# Edits to a minibinder for a DUF2846 domain-containing protein

The target is a DUF2846 domain-containing protein from unclassified Betaproteobacteria.

Target sequence: MWRAFIAITALAIAGCAQIPPSAEEIEAKKMEAVPGKAVVYIVQNPLGSYSAGLAFDDSTQITTYPGTFYRWVTAPGTRTIRSAEGNLNASVRLQVEAGKIYFVQHWVTGIRGSTTDSRLSRVDEKTGRQLVASGTLCCGSR

Starting binder: NPLLEGFNEDELEYIIDILGIMIVDVLGRLEEAEADEEDEENARRAKILRGISAALMDLLRDVKEHLAEAEARREAQQ

Folding the sequences together gives this model.
Amino acid sequence: MWRAFIAITALAIAGCAQIPPSAEEIEAKKMEAVPGKAVVYIVQNPLGSYSAGLAFDDSTQITTYPGTFYRWVTAPGTRTIRSAEGNLNASVRLQVEAGKIYFVQHWVTGIRGSTTDSRLSRVDEKTGRQLVASGTLCCGSR
Amino acid sequence: NPLLEGFNEDELEYIIDILGIMIVDVLGRLEEAEADEEDEENARRAKILRGISAALMDLLRDVKEHLAEAEARREAQQ
């Protein structure tokens, strides 16, 4: 009785704390390549503190939140991701190839009421896949 | 972590902010060292910096968890 009650309580708390993934998130988490295109995952580390905007090739913008990821399907070649916030200067340039998958980690932190700091860097496949698998798909442009 | 029990929510938030800044700085230094790990000094620095970053991230996780527990207690008392 106690063990069943504790198990039910724990499941209810976990269920309330986690929104079920959408079909789009489930598909994105397969982390599959796209023939003829490059796939770039951008993940804000869950230990970050703030949301922040990013621009892809100085056009499409998204907002990342701690523990969220975005799946960017793009043409091969040189791609740039940079801060879309006036007070942030994070950027990363990638040389991306057709049929390949890349992972970029975003950190957003800083001292509240003073300065916000951020970093964008490419991470290895193992680290990137773990971050995406535990993350939440973020909405697109804001 | 018993070392965190003496801090209020505002202090825990400040600690989180400081740890985040330290992590970003360490990761920047790690990237520099990893750019040429064939150099023995860079390989040594990278190993140290990986250890430091892991420890800082573990502590940051602990502080965030402690803050969440403190917030839950405050809300339950309202």
């Amino acid at each position: 009785m106690w063990r069943a009650f504790i198990a039910i309580t724990a499941l209810a708390i976990a269920g309330c704390a986690q929104i079920p993934p959408s079909a789009e998130e489930i598909e994105a988490k397969k982390m599959e390549a796209v023939p003829g295109k490059a796939v770039v995952y951008i993940v804000q580390n869950p230990l970050g503190s703030y949301s922040a905007g990013l621009a892809f090739d100085d056009s499409t913008q998204i907002t990342t939140y701690p523990g969220t990821f975005y799946r960017w399907v793009t043409a091969p070649g040189t791609r740039t991701i940079r801060s879309a916030e006036g007070n942030l200067n994070a950027s990363v340039r990638l040389q991306v190839e057709a049929g390949k998958i890349y992972f970029v980690q975003h950190w957003v932190t800083g001292i509240r009421g003073s300065t916000t700091d951020s970093r964008l860097s490419r991470v290895d496949e193992k680290t990137g896949r773990q971050l995406v698998a535990s993350g939440t798909l973020c909405c697109g442009s804001r | 972590n018993p070392l965190l029990e003496g801090f209020n929510e505002d202090e825990l938030e400040y600690i989180i902010d400081i740890l985040g800044i330290m992590i970003v700085d360490v990761l920047g230094r790690l990237e520099e060292a990893e750019a040429d790990e064939e150099d023995e000094e860079n390989a040594r620095r990278a190993k140290i910096l990986r250890g430091i970053s892991a420890a800082l991230m573990d502590l940051l996780r602990d502080v965030k968890e402690h803050l969440a527990e403190a917030e839950a207690r405050r809300e339950a008392q309202q």

All structures here are computer models, and all binding effects are predicted from them rather than measured.

## The Leu47 loop and Arg119

The first trial, Leu60Val, shortens a side chain on the binder's second helix that rests against target Leu47. Following this edit, the binder is predicted to bind more weakly, and the starting design remains the running best. The variant has no reliable bound position. Valine may fall short of Leu47, and it also favors helices less than leucine does.

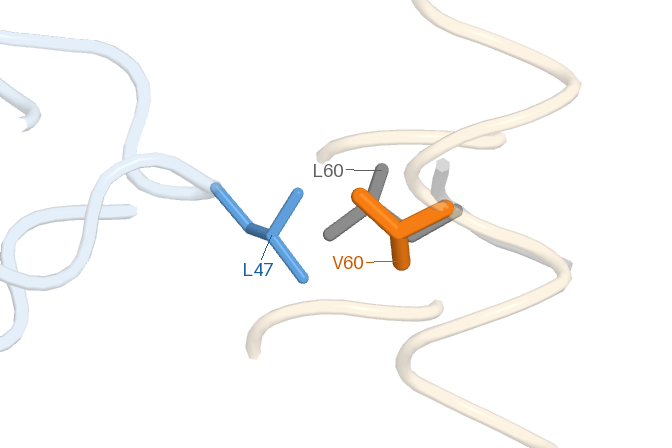
Leu60Val beside target Leu47, with the old side chain gray, the new one orange and target residues blue. Throughout, dashed lines are the polar contacts of just the one model drawn; the discussion ignores those that don't recur across predictions.

Glu31Arg reverses the charge of a residue on the binder's first helix that forms a salt bridge with target Arg119. Against the running best, the variant is the weaker binder in the model. Its placement is uncertain, plausibly because an attraction to Arg119 becomes a repulsion.

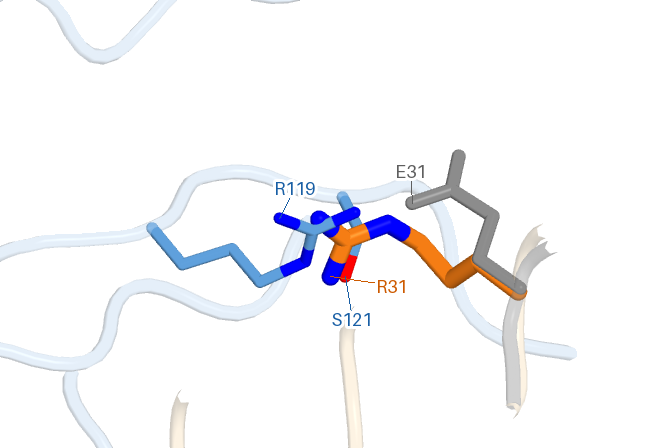
Glu31Arg, overlaid on the earlier pose, with target Arg119 and Ser121.

On the second helix, Met57Ile replaces a methionine touching both target Leu47 and Trp107. According to the prediction, the binder is about as good as before at holding the target, and the edit is not kept. Ile57 touches only Trp107, which binder Leu60 now also reaches. Methionine's contact with Leu47 appears dispensable.

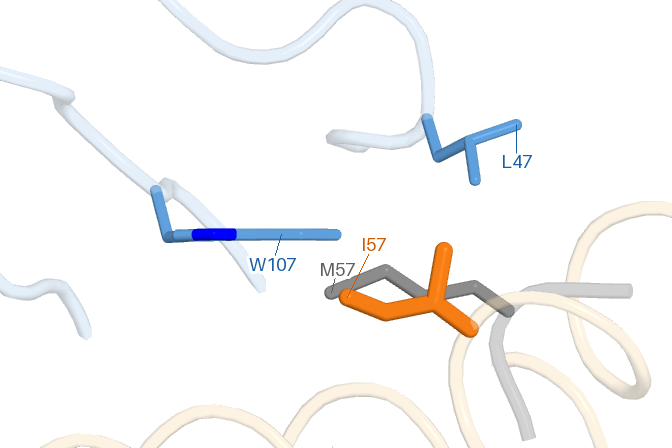
Met57Ile with target Leu47 and Trp107.

Glu31Tyr exchanges the acidic partner of target Arg119 for an aromatic residue. Introducing it is expected to lower binding. No dependable complex emerges; although a ring can stack against arginine, it apparently cannot stand in for the glutamate here.

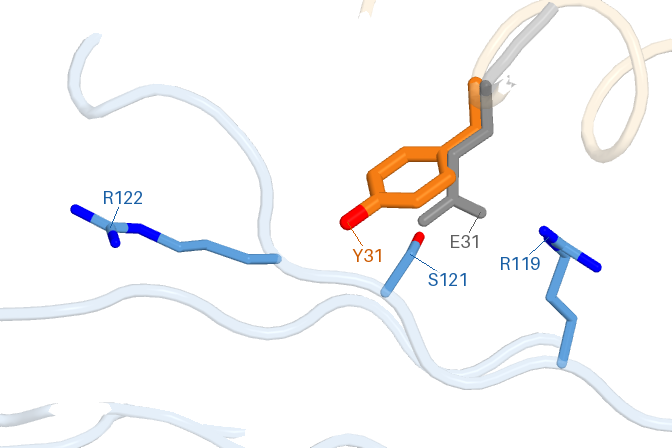
Glu31Tyr, overlaid on the earlier pose, with target Arg119, Ser121 and Arg122.

Glu31Leu puts an aliphatic side chain at the same salt-bridging position. With it, modelled binding is weaker, and the binder finds no settled position. Leucine suits a helix, so the lost pairing with Arg119 is the likelier cause.

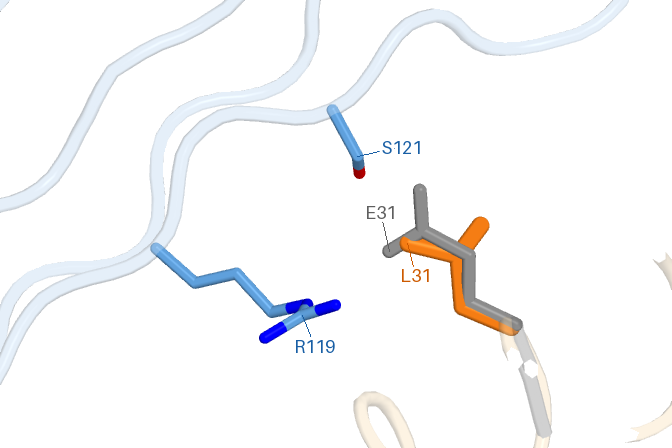
Glu31Leu, overlaid on the earlier pose, with target Arg119 and Ser121.

Lys64Met alters a second-helix lysine that lies against target Leu47 and hydrogen-bonds to the backbone of Leu47 and Gly48. Compared with the running best, the variant is predicted to bind less tightly. Its docking is unresolved. Methionine offers a similar hydrophobic stem but no amino group, which suggests that the bonds to this loop matter.

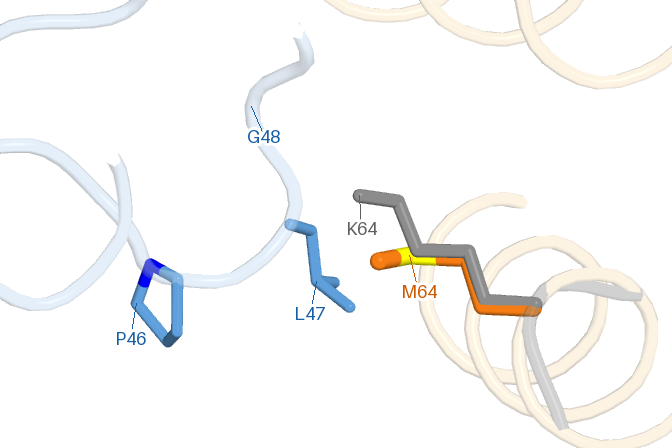
Lys64Met, overlaid on the earlier pose, with target Pro46, Leu47 and Gly48.

Met57Glu places a negative charge where methionine meets target Leu47 and Trp107. The prediction makes this binder better at holding the target, and it becomes the running best. Glu57 lies against Trp107, leaves Leu47 and forms no new polar bond. Isoleucine keeps the same contact without any gain, so the contacts do not explain the improvement.

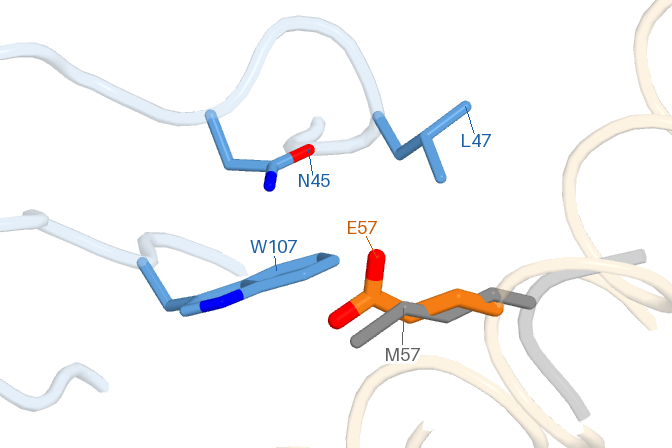
Met57Glu with target Asn45, Leu47 and Trp107.

## The first helix and the target's strands

Val24Tyr enlarges a first-helix residue whose only partner is target Thr109. Introducing it raises predicted binding greatly, and it joins Met57Glu in the running best. Tyr24 lies across target Trp107, Thr109, Asp117, Ser118 and Arg119, hydrogen-bonds to Asp117 and Arg119, and makes a further backbone hydrogen bond with Arg119.

Nearby, binder Gly20 gains a backbone hydrogen bond to Trp107. Binder Asp17 packs and hydrogen-bonds with target Tyr50 but loses its salt bridge to Arg112, while binder Ile21 draws away from Gly110 and Ile111. A ring spanning two strands, with a hydroxyl for their polar groups, probably more than repays these losses.

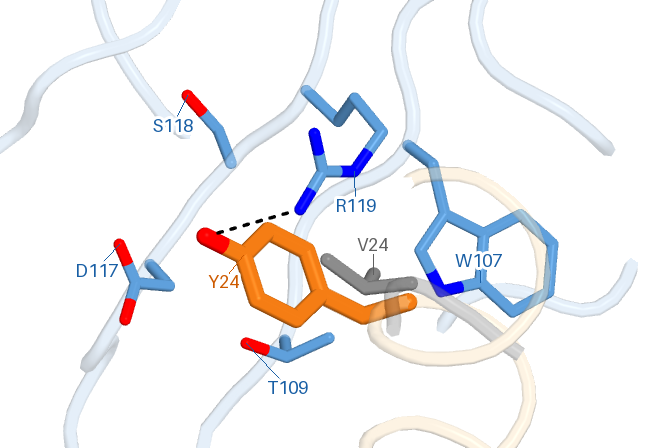
Val24Tyr with target Trp107, Thr109, Asp117, Ser118 and Arg119.

Ile23Met gives a longer, unbranched side chain to a binder position that sits against target Trp107. Following the edit, computed binding is far weaker, and the model cannot place the binder with assurance. The tryptophan seems to need isoleucine's compact shape as well as its hydrophobicity.

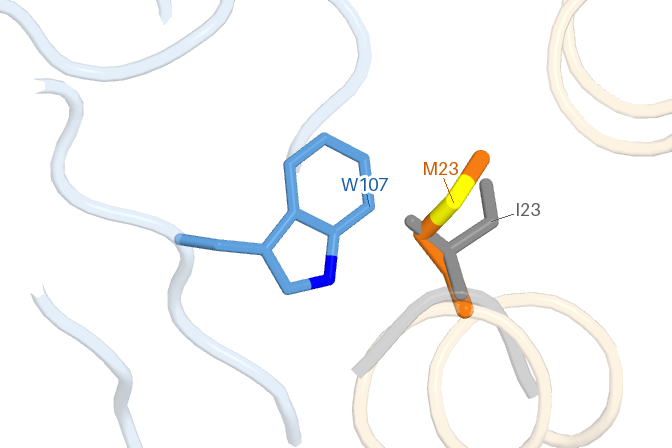
Ile23Met, overlaid on the earlier pose, with target Trp107.

Glu31Asp keeps the charge that pairs with target Arg119 but shortens the side chain by one carbon. The variant is predicted to bind far more weakly than the running best, and its bound arrangement is doubtful. Charge alone appears insufficient; glutamate's reach, and perhaps its greater preference for helices, may count too.

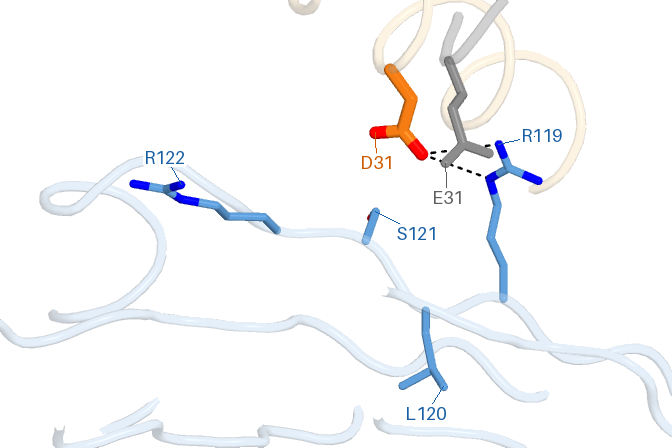
Glu31Asp with target Arg119, Leu120, Ser121 and Arg122.

Met22Ile changes a first-helix residue that has no consistent contact with the target. According to the prediction, the binder becomes much worse at holding the target. No trustworthy pose results. Interface contacts do not account for this, though a branched side chain could disturb the binder's own packing.

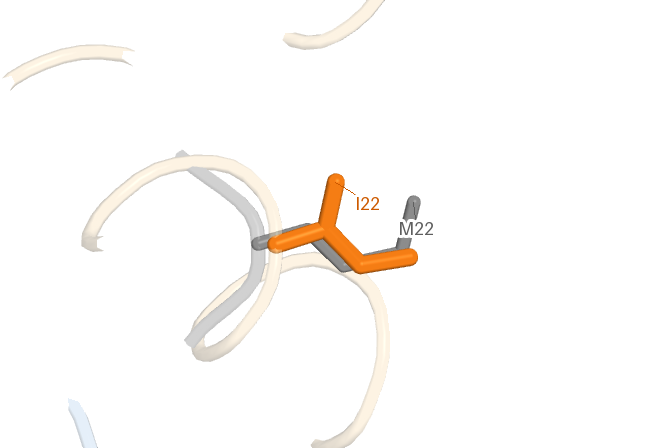
Met22Ile, with no target residue near enough to be drawn.

Tyr24Phe removes only the hydroxyl from the binder's ring that spans the target surface from Trp107 to Arg119. Introducing it is expected to lower binding sharply. Phe24 keeps the packing and the backbone bond with Arg119, but the side-chain hydrogen bonds to Asp117 and Arg119 disappear, as does binder Gly20's bond to Trp107. The hydroxyl therefore seems central to tyrosine's advantage.

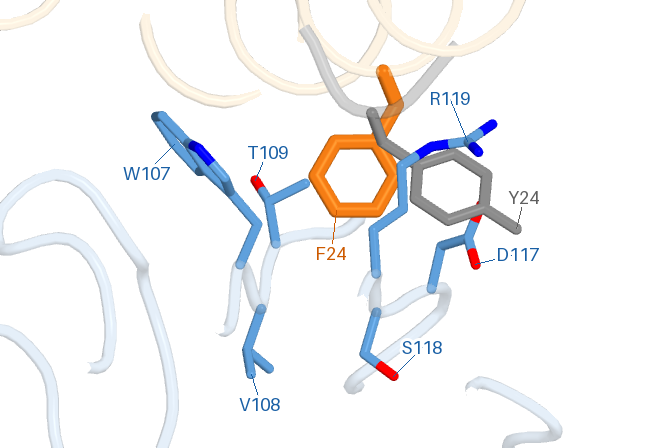
Tyr24Phe with target Trp107, Thr109, Asp117 and Arg119.

Tyr24Gln replaces the same ring, and its bonds to target Asp117 and Arg119, with a flexible amide. With this edit the binder is predicted to bind far more weakly, and its location on the target is unclear. Read alongside phenylalanine, the result suggests that the site needs both a broad ring and a polar tip.

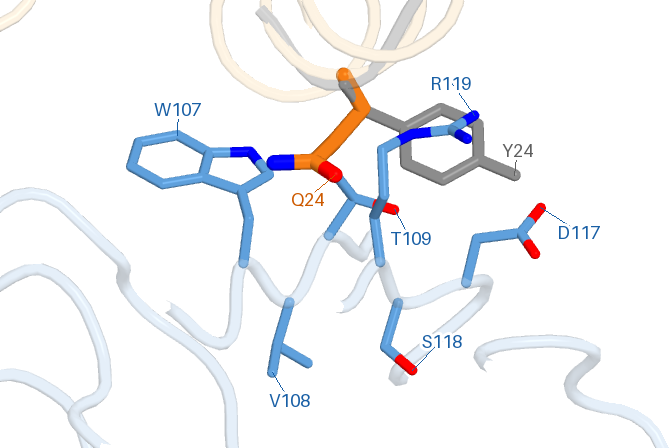
Tyr24Gln, overlaid on the earlier pose, with target Trp107, Thr109, Asp117 and Arg119.

Gly20Val adds a side chain where the binder's backbone hydrogen-bonds to target Trp107. Set against the running best, the variant is much the weaker binder in the model. It yields no convincing complex. Glycine probably lets the helix approach the strand closely, leaving no room for valine.

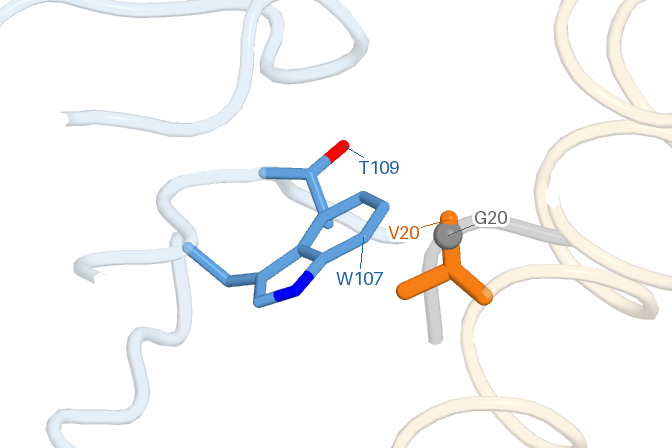
Gly20Val with target Trp107 and Thr109.

Ile23Arg puts a long, charged residue in place of the isoleucine adjoining target Trp107. The prediction makes the binder far worse at holding the target, with no well-defined binding mode. Arginine can stack on tryptophan, but like methionine it may be too long and flexible for this space.

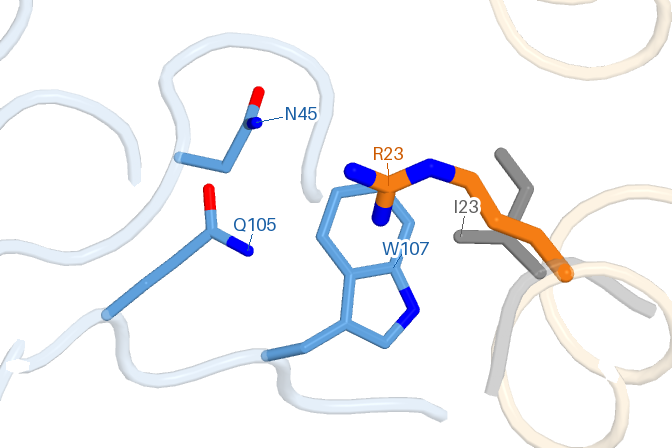
Ile23Arg, overlaid on the earlier pose, with target Asn45, Gln105 and Trp107.

## The Ile111 region and the rest of the first helix

Tyr14Phe removes the hydroxyl of a binder residue touching target Ile111 and Arg112. Introducing it leaves predicted binding essentially intact, and the running best is unchanged. Phe14 retains Ile111 and loses Arg112. This hydroxyl, unlike that of Tyr24, makes no hydrogen bond to the target, which may be why it is expendable.

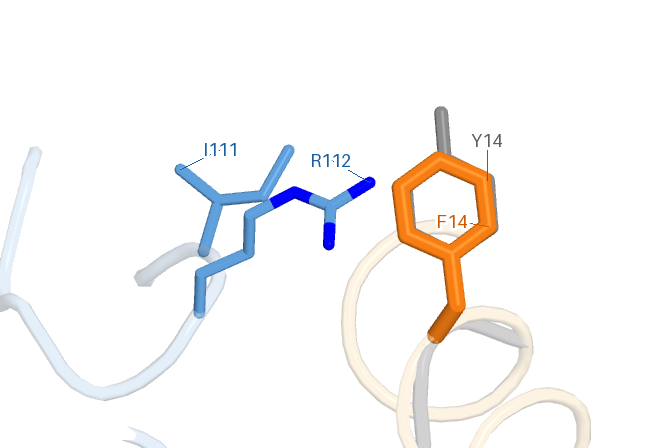
Tyr14Phe, with the old binder overlaid on the new pose, beside target Ile111 and Arg112.

Ile21Leu moves the branch point of a binder side chain that only grazes target Thr109, Gly110 and Ile111. Following this edit, modelled binding is far weaker. Leu21 settles against Ile111, while binder Tyr24 loses its hydrogen bond to Asp117. The new shape may shift the helix enough to misalign the tyrosine.

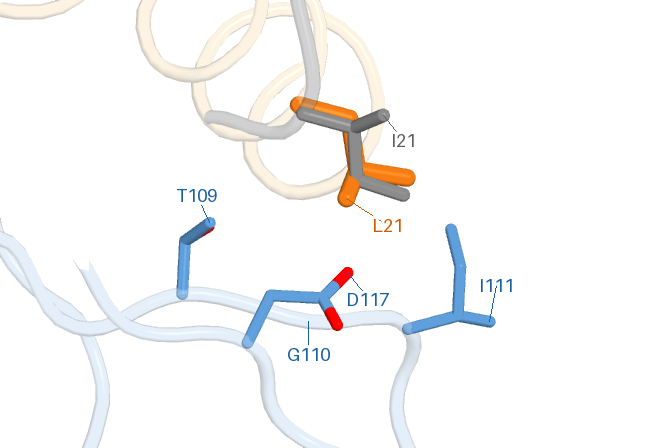
Ile21Leu with target Thr109, Gly110, Ile111 and Asp117.

Arg29Glu reverses the charge of a first-helix residue with no lasting target contact. The variant is predicted to bind more tightly than the running best and replaces it. Glu29 also stays clear of the target, but binder Ile21 now packs against Thr109 and Ile111, and binder Tyr14 leaves Ile111. The effect is presumably indirect, perhaps through a small adjustment of the helix or a charge better matched to the site's arginines.

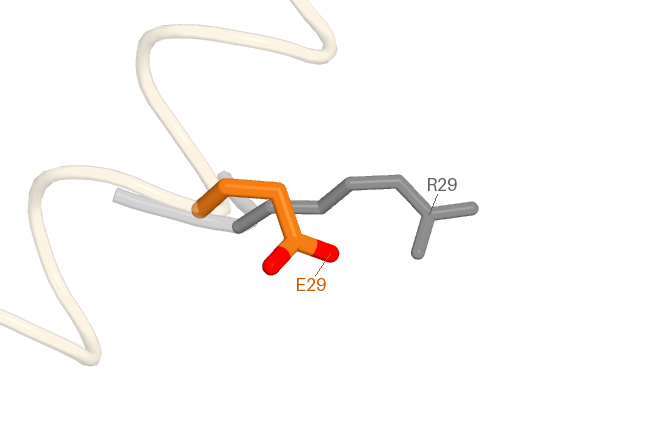
Arg29Glu, with no target residue near enough to be drawn.

## What the target wants from a binder

The best design overall carries Val24Tyr, Arg29Glu and Met57Glu. Its interface is modelled with confidence, and it is predicted to bind far more strongly than the starting design.

Final binder: NPLLEGFNEDELEYIIDILGIMIYDVLGELEEAEADEEDEENARRAKILRGISAALEDLLRDVKEHLAEAEARREAQQ

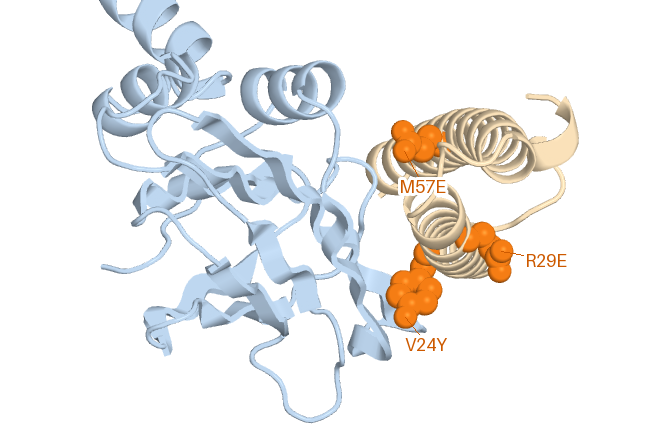
The final complex, with the target pale blue, the binder pale orange and the side chains that differ from the start as orange spheres.

The predictions favor a first helix held close to the target's strands. Binder position 24 calls for tyrosine, whose ring covers Trp107 and Thr109 and whose hydroxyl reaches Asp117 and Arg119. Around it they favor glycine at 20 and isoleucine at 21 and 23. Binder Asp17, bonded to target Tyr50 and the Arg112 backbone, and binder Leu27, against Trp107, also contribute contacts but were not varied.

At the target's Leu47 loop, the predictions favor binder Leu60 for packing and Lys64 for hydrogen bonds, which in the final model also reach Ser49. Binder Glu57 and Arg61 both lie against Leu47 in that model. Glutamate is preferred at 57 and 29 for reasons the contacts leave open, and at 31 it outperforms every substitute tried, although its salt bridge is not among the final contacts.

The changes to avoid, on these predictions, are bulk at position 20, long flexible side chains at 23, loss of the ring or hydroxyl at 24, shortening at 31 or 60, and loss of the amino group at 64. Even conservative swaps at 21 and 22, which have little or no target contact when edited, can be costly.